User: What surface does this nanobody cover on its target, pyridoxamine 5'-phosphate oxidase from unclassified Methanomassiliicoccales?

Target: MVELPKEVNEMVNDPKAMKVITTVSAEGVLHSVRVGSLMAPAPSLIAVGAILMKTSNKNLEDMKKHNKEVAILVNSEMKSYLILGKIKDAHKSGQLFDKMNEHLKPLGMQASTVWTFEPTGVWNQSANYEAGKKIA

Starting nanobody: QVQLVESGGGLVQAGGSLRLSCAASRSDFRLYWVGWYRQAPGKQRELVADIMPDGSTYYADSVKGRFTIARDNAKNTAYLQMNSLKPEDTAVYYCNALNFSPSISELWGQGTQVTVSS

The predicted pose of the binder on its target:
């Protein structure tokens, strides 16, 4: 478990940043989806409110059973980061679930599940001389 | 033992301003998501504003442009600056602090009364 570097944490919490989560099915089929609800409630925790994410939810449930990690890509302007994360929990109630939905409600949205992830590594993926460098 | 102490409430005329403070006695305050909730008589408690550890903020639509939340981690304190107050803002205001990692920890203040007269 690692803490997100400050600039990565800020990008994860930036509503203008592009955020993608990649999951895998039990059959090995990769699935990537944009997740606007993705945010970091703490430097060592990432959360996604699942809104209309049937395939990703199925994949995440299977991946958790088999201790598979997710890949999360965040991009803003000229900067891009890859975060690998261990699946921690699927919240259907409680403080984090309620807090996430408090923020979604004004947008006319509600997440049925809040998935949480613990970062295990962070890489620079920006198109510069440091591309591919592990930074956490 | 009291872990969050609110101050700065009181009686103010409509159009006036108040600044609420929420002081924490914990050295790990910088890790907490800090929020202000309010509860008027006969109504449910509602989120007013919050601020994440990285300084990101959220405001309820009813207070956008009038209220500002800030934090000073060196003083273990969060602030709610309330401007252009309306009678509808009358409520008990509660400070809340949530830490989601490594485990969930939640703190509440005792509340401070804000009364806006017309």
């Amino acid at each position: 478990m690692v803490e997100l570097p400050k600039e990565v944490n800020e990008m994860v919490n930036d509503p203008k940043a592009m955020k993608v989560i990649t999951t895998v099915s039990a059959e090995g089929v990769l699935h990537s989806v944009r997740v606007g609800s993705l945010m970091a409630p703490a430097p060592s925790l990432i959360a996604v409110g699942a809104i209309l994410m049937k395939t990703s939810n199925k994949n995440l449930e299977d991946m958790k059973k088999h201790n598979k990690e997710v890949a999360i890509l965040v991009n803003s302007e000229m900067k891009s980061y890859l975060i690998l994360g261990k699946i921690k929990d699927a919240h259907k109630s409680g403080q984090l679930f309620d807090k996430m939905n408090e923020h979604l409600k004004p947008l006319g949205m509600q997440a049925s599940t809040v998935w949480t992830f613990e970062p295990t590594g962070v890489w620079n993926q920006s198109a510069n001389y440091e591309a591919g460098k592990k930074i956490a | 033992q009291v872990q969050l102490v609110e101050s700065g409430g009181g009686l103010v005329q409509a159009g006036g301003s108040l600044r609420l403070s929420c002081a924490a006695s914990r050295s790990d305050f910088r890790l907490y998501w800090v929020g202000w909730y309010r509860q008027a008589p006969g109504k449910q408690r509602e989120l007013v504003a919050d601020i994440m550890p990285d300084g990101s903020t959220y405001y309820a639509d009813s207070v956008k442009g009038r209220f500002t939340i800030a934090r000073d981690n060196a003083k273990n304190t969060a602030y709610l600056q309330m401007n252009s107050l309306k009678p509808e803002d009358t409520a008990v205001y509660y400070c809340n602090a949530l830490n989601f990692s490594p485990s969930i920890s939640e703190l509440w203040g005792q509340g401070t009364q804000v009364t806006v007269s017309s």

Reply: It covers the target's helical stretch from Gln95 to Pro106, the loop from Met39 to Ala42, and a polar edge at Asn9 and Asn13. Binder Trp33 bridges loop and helix, while binder Asp50 forms a salt bridge with target Lys99. All structures and outcomes here are computed, with nothing measured experimentally. Numbering runs sequentially along each chain, without an antibody scheme.

User: What does S56T/L98H/F100S do?

Reply: Predicted affinity decreases sharply, and the variant has no reliable placement. In the starting binder, Leu98 rests against target Gln95, and Phe100 against target Pro41, Leu96 and Lys99. Polar replacements plausibly strip away this hydrophobic cover, though S56T, near target Asn13, may contribute.

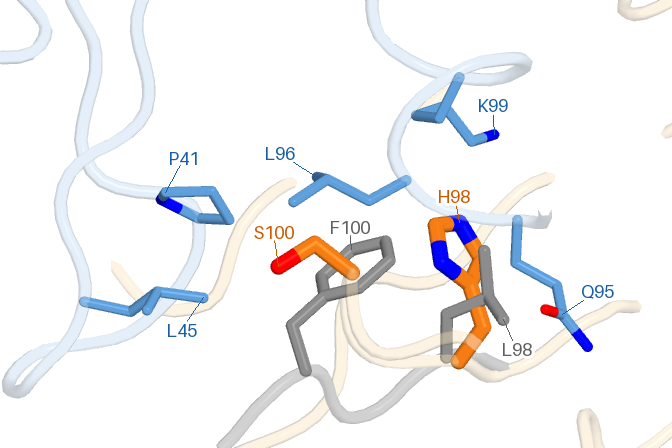
F100S and L98H on the earlier pose near target Pro41, Gln95, Leu96 and Lys99, with old side chains gray, new ones orange and target residues blue. Dashes in these pictures mark polar contacts in a single prediction; the description keeps to bonds found in a majority of the models.

User: And S56E/L98M?

Reply: The pair is computed to be unfavorable. Binder Met98 keeps target Gln95 and adds Lys99. However, where binder Ser56 only grazes target Asn13, Glu56 presses against it and approaches target Asp14. Repulsion between the acids may outweigh the added packing.

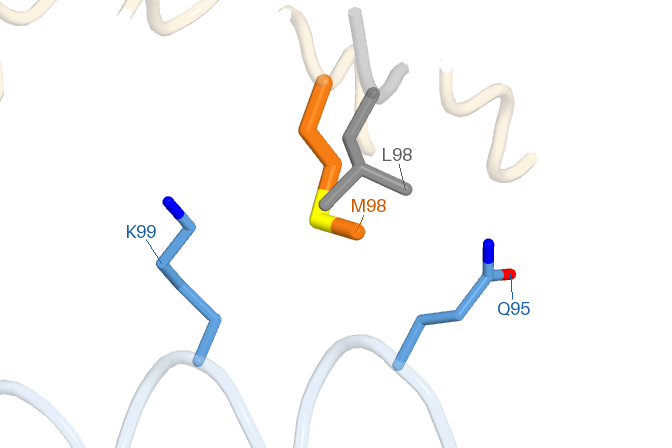
L98M beside target Gln95 and Lys99.

User: How about D50Y/Y58H/P102Y?

Reply: The modelled interface deteriorates greatly, leaving no dependable pose. The binder gives up the Asp50 carboxylate that engages target Lys99 and His103, and the Tyr58 ring lying on target His103 and Pro106. Replacing binder Pro102 might also disturb its backbone hydrogen bond to target Lys88.

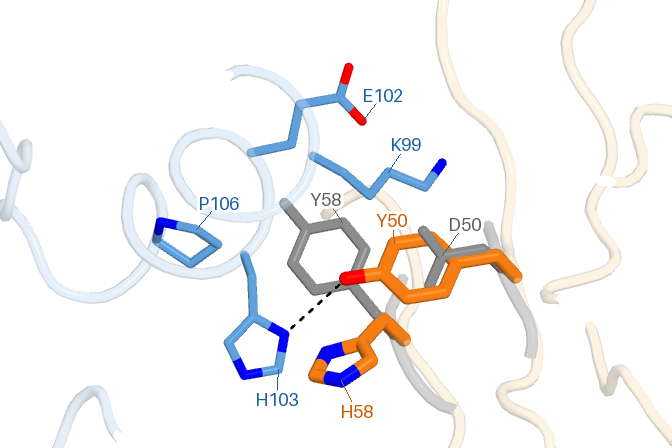
D50Y and Y58H near target Lys99, Glu102, His103 and Pro106.

User: What happens with W33F/S101R/E106D?

Reply: It is expected to hurt badly, and the new contacts are uncertain. Binder Trp33 spans target Met39, Pro41, Lys99 and His103, a reach phenylalanine may lack. Binder Ser101, hydrogen-bonded to target Ser44, and the peripheral Glu106 change too, so the cause is unresolved.

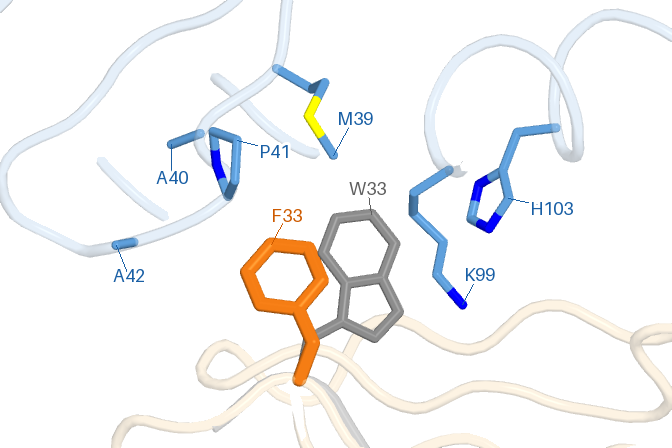
W33F on the earlier pose, among target Met39, Pro41, Lys99 and His103.

User: What about Y58V/E106F?

Reply: Predicted affinity increases, and this becomes the working design. Binder Val58 keeps the tyrosine's contacts with target His103 and Pro106 and adds Leu107, a largely nonpolar patch suited to valine. Binder Phe106 lies against target Gln95, which the glutamate hardly reaches. The pose shifts, bringing binder Trp33 onto target Met100 but breaking binder Asp50's salt bridge. Better packing from either edit could explain the gain.

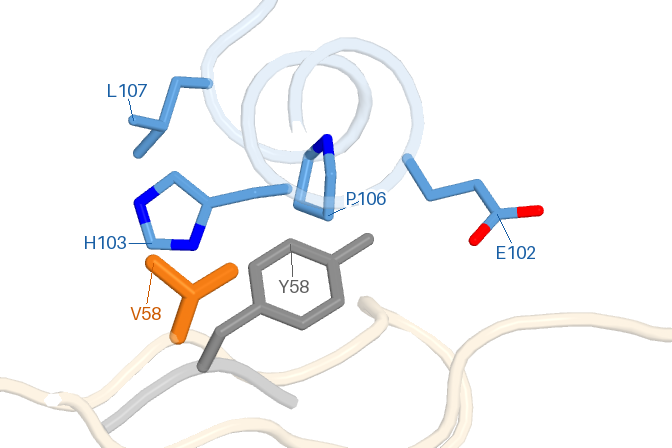
Y58V beside target His103, Pro106 and Leu107.

User: How does M52F/N96D/S105V fare?

Reply: The modelled interface improves, and all three edits join the working design. Binder Phe52 retains methionine's contacts with target Asn13 and Pro41, and its broad ring also reaches Met39 and His103. Binder Asp96 turns a hydrogen bond with target Lys99 into a salt bridge, giving that lysine a charged partner again. Both are plausible contributors, whereas binder position 105 makes no lasting contact before or after.

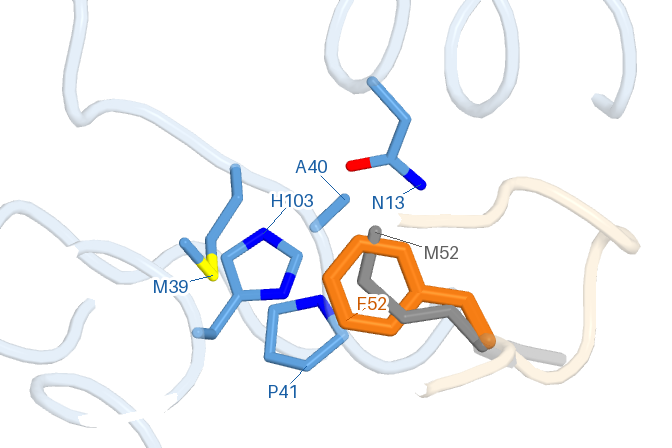
M52F among target Asn13, Met39, Pro41 and His103.

User: What comes of P53F/I104F?

Reply: This is computed to be strongly unfavorable. Binder Phe53 extends proline's contact with target Pro41 to Asn13 and Met39. Binder Phe104 meets target Pro41, Leu45 and Leu96, where isoleucine merely brushes His91. Yet binder Phe52 loses target Pro41, and binder Asp96 no longer packs against target Lys99, suggesting that the new rings displace useful contacts.

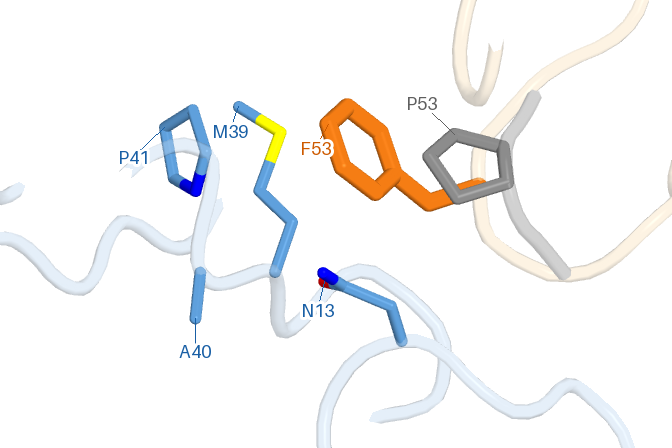
P53F near target Asn13, Met39 and Pro41, with the old binder laid onto the new pose.

User: And D54G/F100I?

Reply: Predicted affinity decreases. Binder Asp54 hydrogen-bonds to target Asn9 and Asn13, while glycine only skims that edge. Binder Phe100 covers target Pro41, Leu45 and Leu96, while the smaller isoleucine touches Ala42 instead. Either loss could account for the decline.

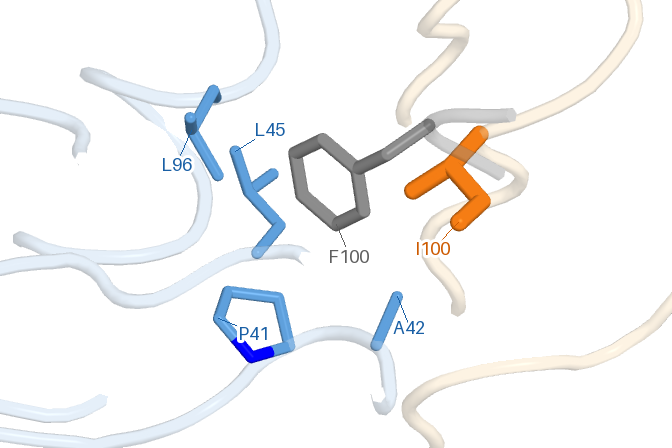
F100I near target Pro41, Ala42, Leu45 and Leu96.

User: What does D54G/S56T/D96E give?

Reply: The modelled interface deteriorates severely, with no trustworthy placement. Glycine removes binder Asp54's hydrogen-bonding side chain, and threonine adds a branch beside target Asn13. Binder Glu96 keeps its charge but may be too long to meet target Lys99 well.

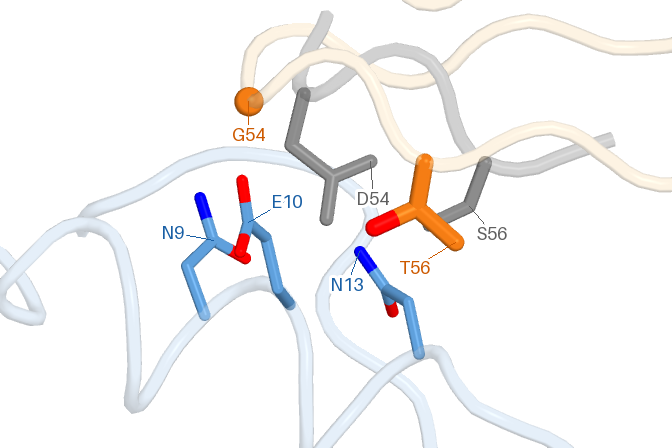
D54G and S56T beside target Asn9, Glu10 and Asn13.

User: How about D54G/D96N/I104F?

Reply: That combination is expected to hurt. Binder Phe104 gains target Leu45 and Leu96, but the binder loses Asp54's hydrogen bonds, and its Asn96 offers target Lys99 only a neutral hydrogen bond. Binder Asp50 resumes its salt bridge to that lysine, apparently without making up the difference.

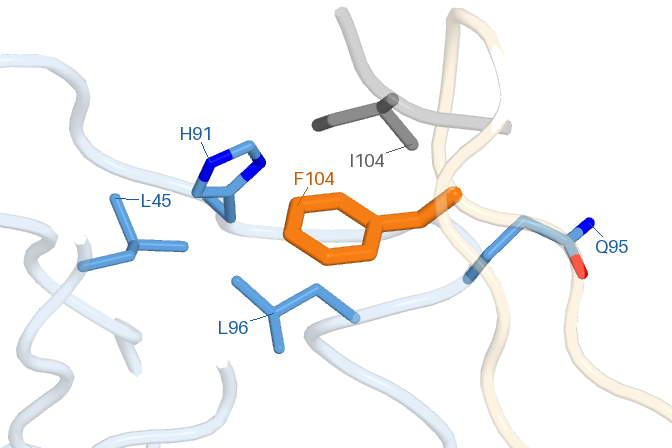
I104F near target Leu45, His91, Gln95 and Leu96.

User: And P53F/D96N/I104F?

Reply: Predicted affinity decreases steeply. Both new rings find contacts, binder Phe53 around target Met39 and binder Phe104 around target Leu45, while binder position 96 loses its salt bridge. The pose moves, and binder Trp33 leaves target Pro41 and His103. Both variants containing P53F fare very poorly, which casts suspicion on it without isolating it.

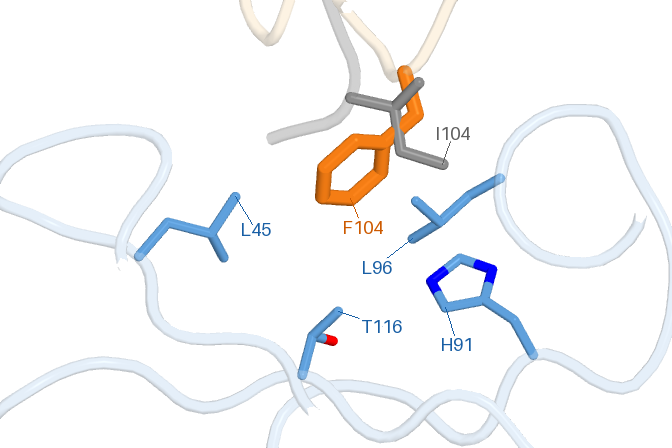
I104F near target Leu45, His91 and Leu96, with the old binder laid onto the new pose.

User: What is the effect of S56I/T57I/D96N?

Reply: It is computed to be highly unfavorable. Binder position 56 moves from target Asn13 to His103, while binder position 57 still has no stable contact. Binder Asn96 exchanges the salt bridge for hydrogen bonds to target Gln95 and Lys99. In the altered pose, binder Trp33 loses target His103 and its backbone hydrogen bond with Lys99, which may be the larger cost.

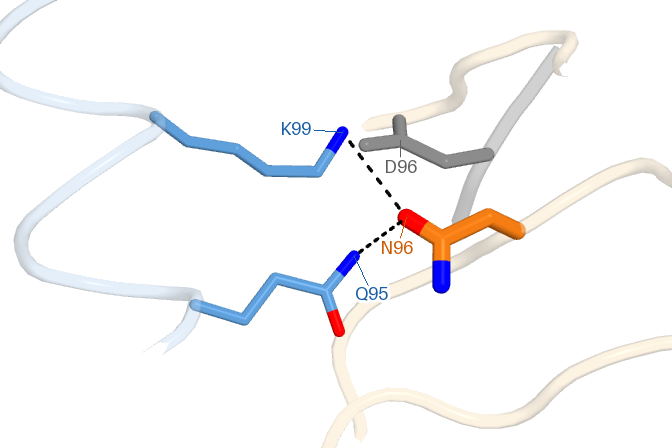
D96N beside target Gln95 and Lys99.

User: Where does L98F/S101L/F106I lead?

Reply: It is expected to hurt considerably, and no convincing pose emerges to explain why. Binder Leu98 fits against target Leu96 and Lys99, where a ring might crowd, and isoleucine removes binder Phe106's flat face from target Gln95. Binder Ser101 has no persistent contact to lose.

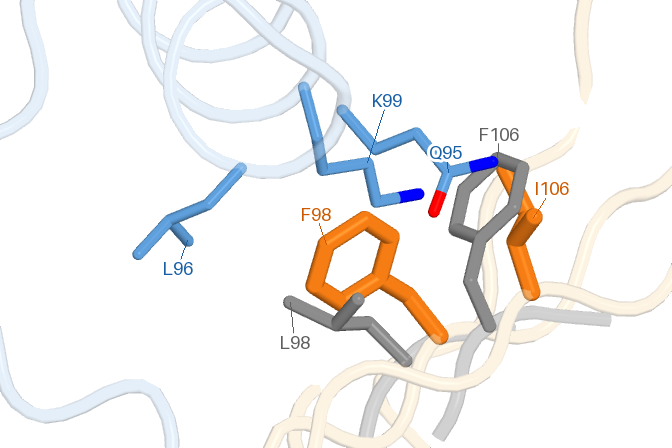
L98F and F106I near target Gln95, Leu96 and Lys99.

User: What about D50E/F52W/L98Y?

Reply: The modelled interface deteriorates markedly, and the binder cannot be placed with confidence. Each edit enlarges a side chain already in contact: binder Asp50 and Phe52 at target His103, and binder Leu98 at target Leu96 and Lys99. Overfilling is a reasonable guess.

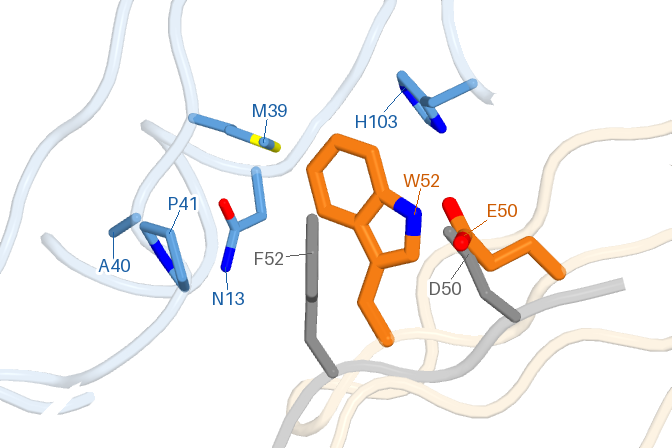
F52W and D50E near target Asn13, Met39, Pro41 and His103.

User: And D96N/F106E?

Reply: Predicted affinity decreases greatly with these returns to starting residues. Binder Asn96 loses steady contact with target Lys99, and binder Glu106 hydrogen-bonds to target Gln95 in place of the ring's packing. The binder also shifts, taking its Trp33 off target His103. This suggests that binder Asp96, Phe106 or both help hold the pose.

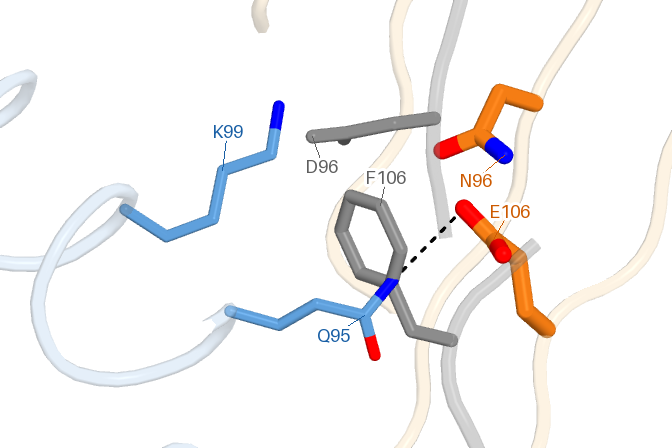
F106E and D96N beside target Gln95 and Lys99.

User: Which design comes out best overall?

Reply: The working design carrying M52F/Y58V/N96D/S105V/E106F does. Its predicted affinity is far above that of the start, though confidence in its modelled interface is only moderate.

Final nanobody: QVQLVESGGGLVQAGGSLRLSCAASRSDFRLYWVGWYRQAPGKQRELVADIFPDGSTVYADSVKGRFTIARDNAKNTAYLQMNSLKPEDTAVYYCDALNFSPSIVFLWGQGTQVTVSS

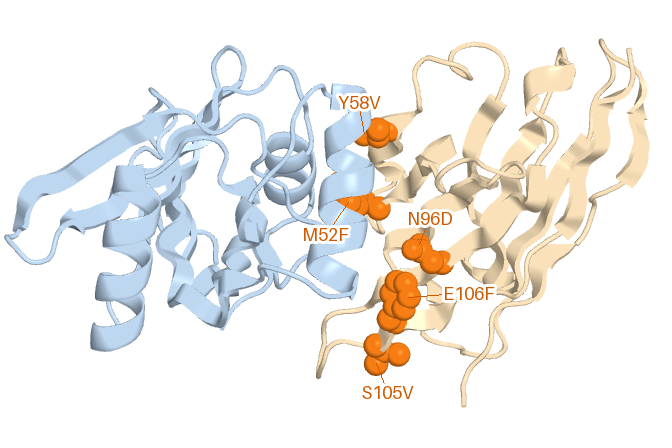
The whole final complex, with the target pale blue, the binder pale orange and side chains that differ from the start as orange spheres.

User: What does this target want from a binder?

Reply: The predictions favor an aromatic core, with binder Trp33 and Phe52 spanning target Met39, Pro41 and His103. Around it they favor nonpolar cover: binder Leu98 and Phe100 around target Leu96, binder Phe106 on target Gln95, and a compact binder Val58 by target His103. They also favor short acids facing polar partners: binder Asp96 at target Lys99, binder Asp50 at target His103, and binder Asp54 at target Asn9 and Asn13. The binder's framework Tyr37 and Leu47 add cover over target Glu102.

They disfavor variants that put an acid near target Asp14, shrink binder positions 33, 54 or 100, or add further bulk at binder positions 50, 52, 53 or 98. Because the edits come in groups, each preference is an inference. Overall, the predictions favor keeping the central contacts seated over collecting new ones at the rim.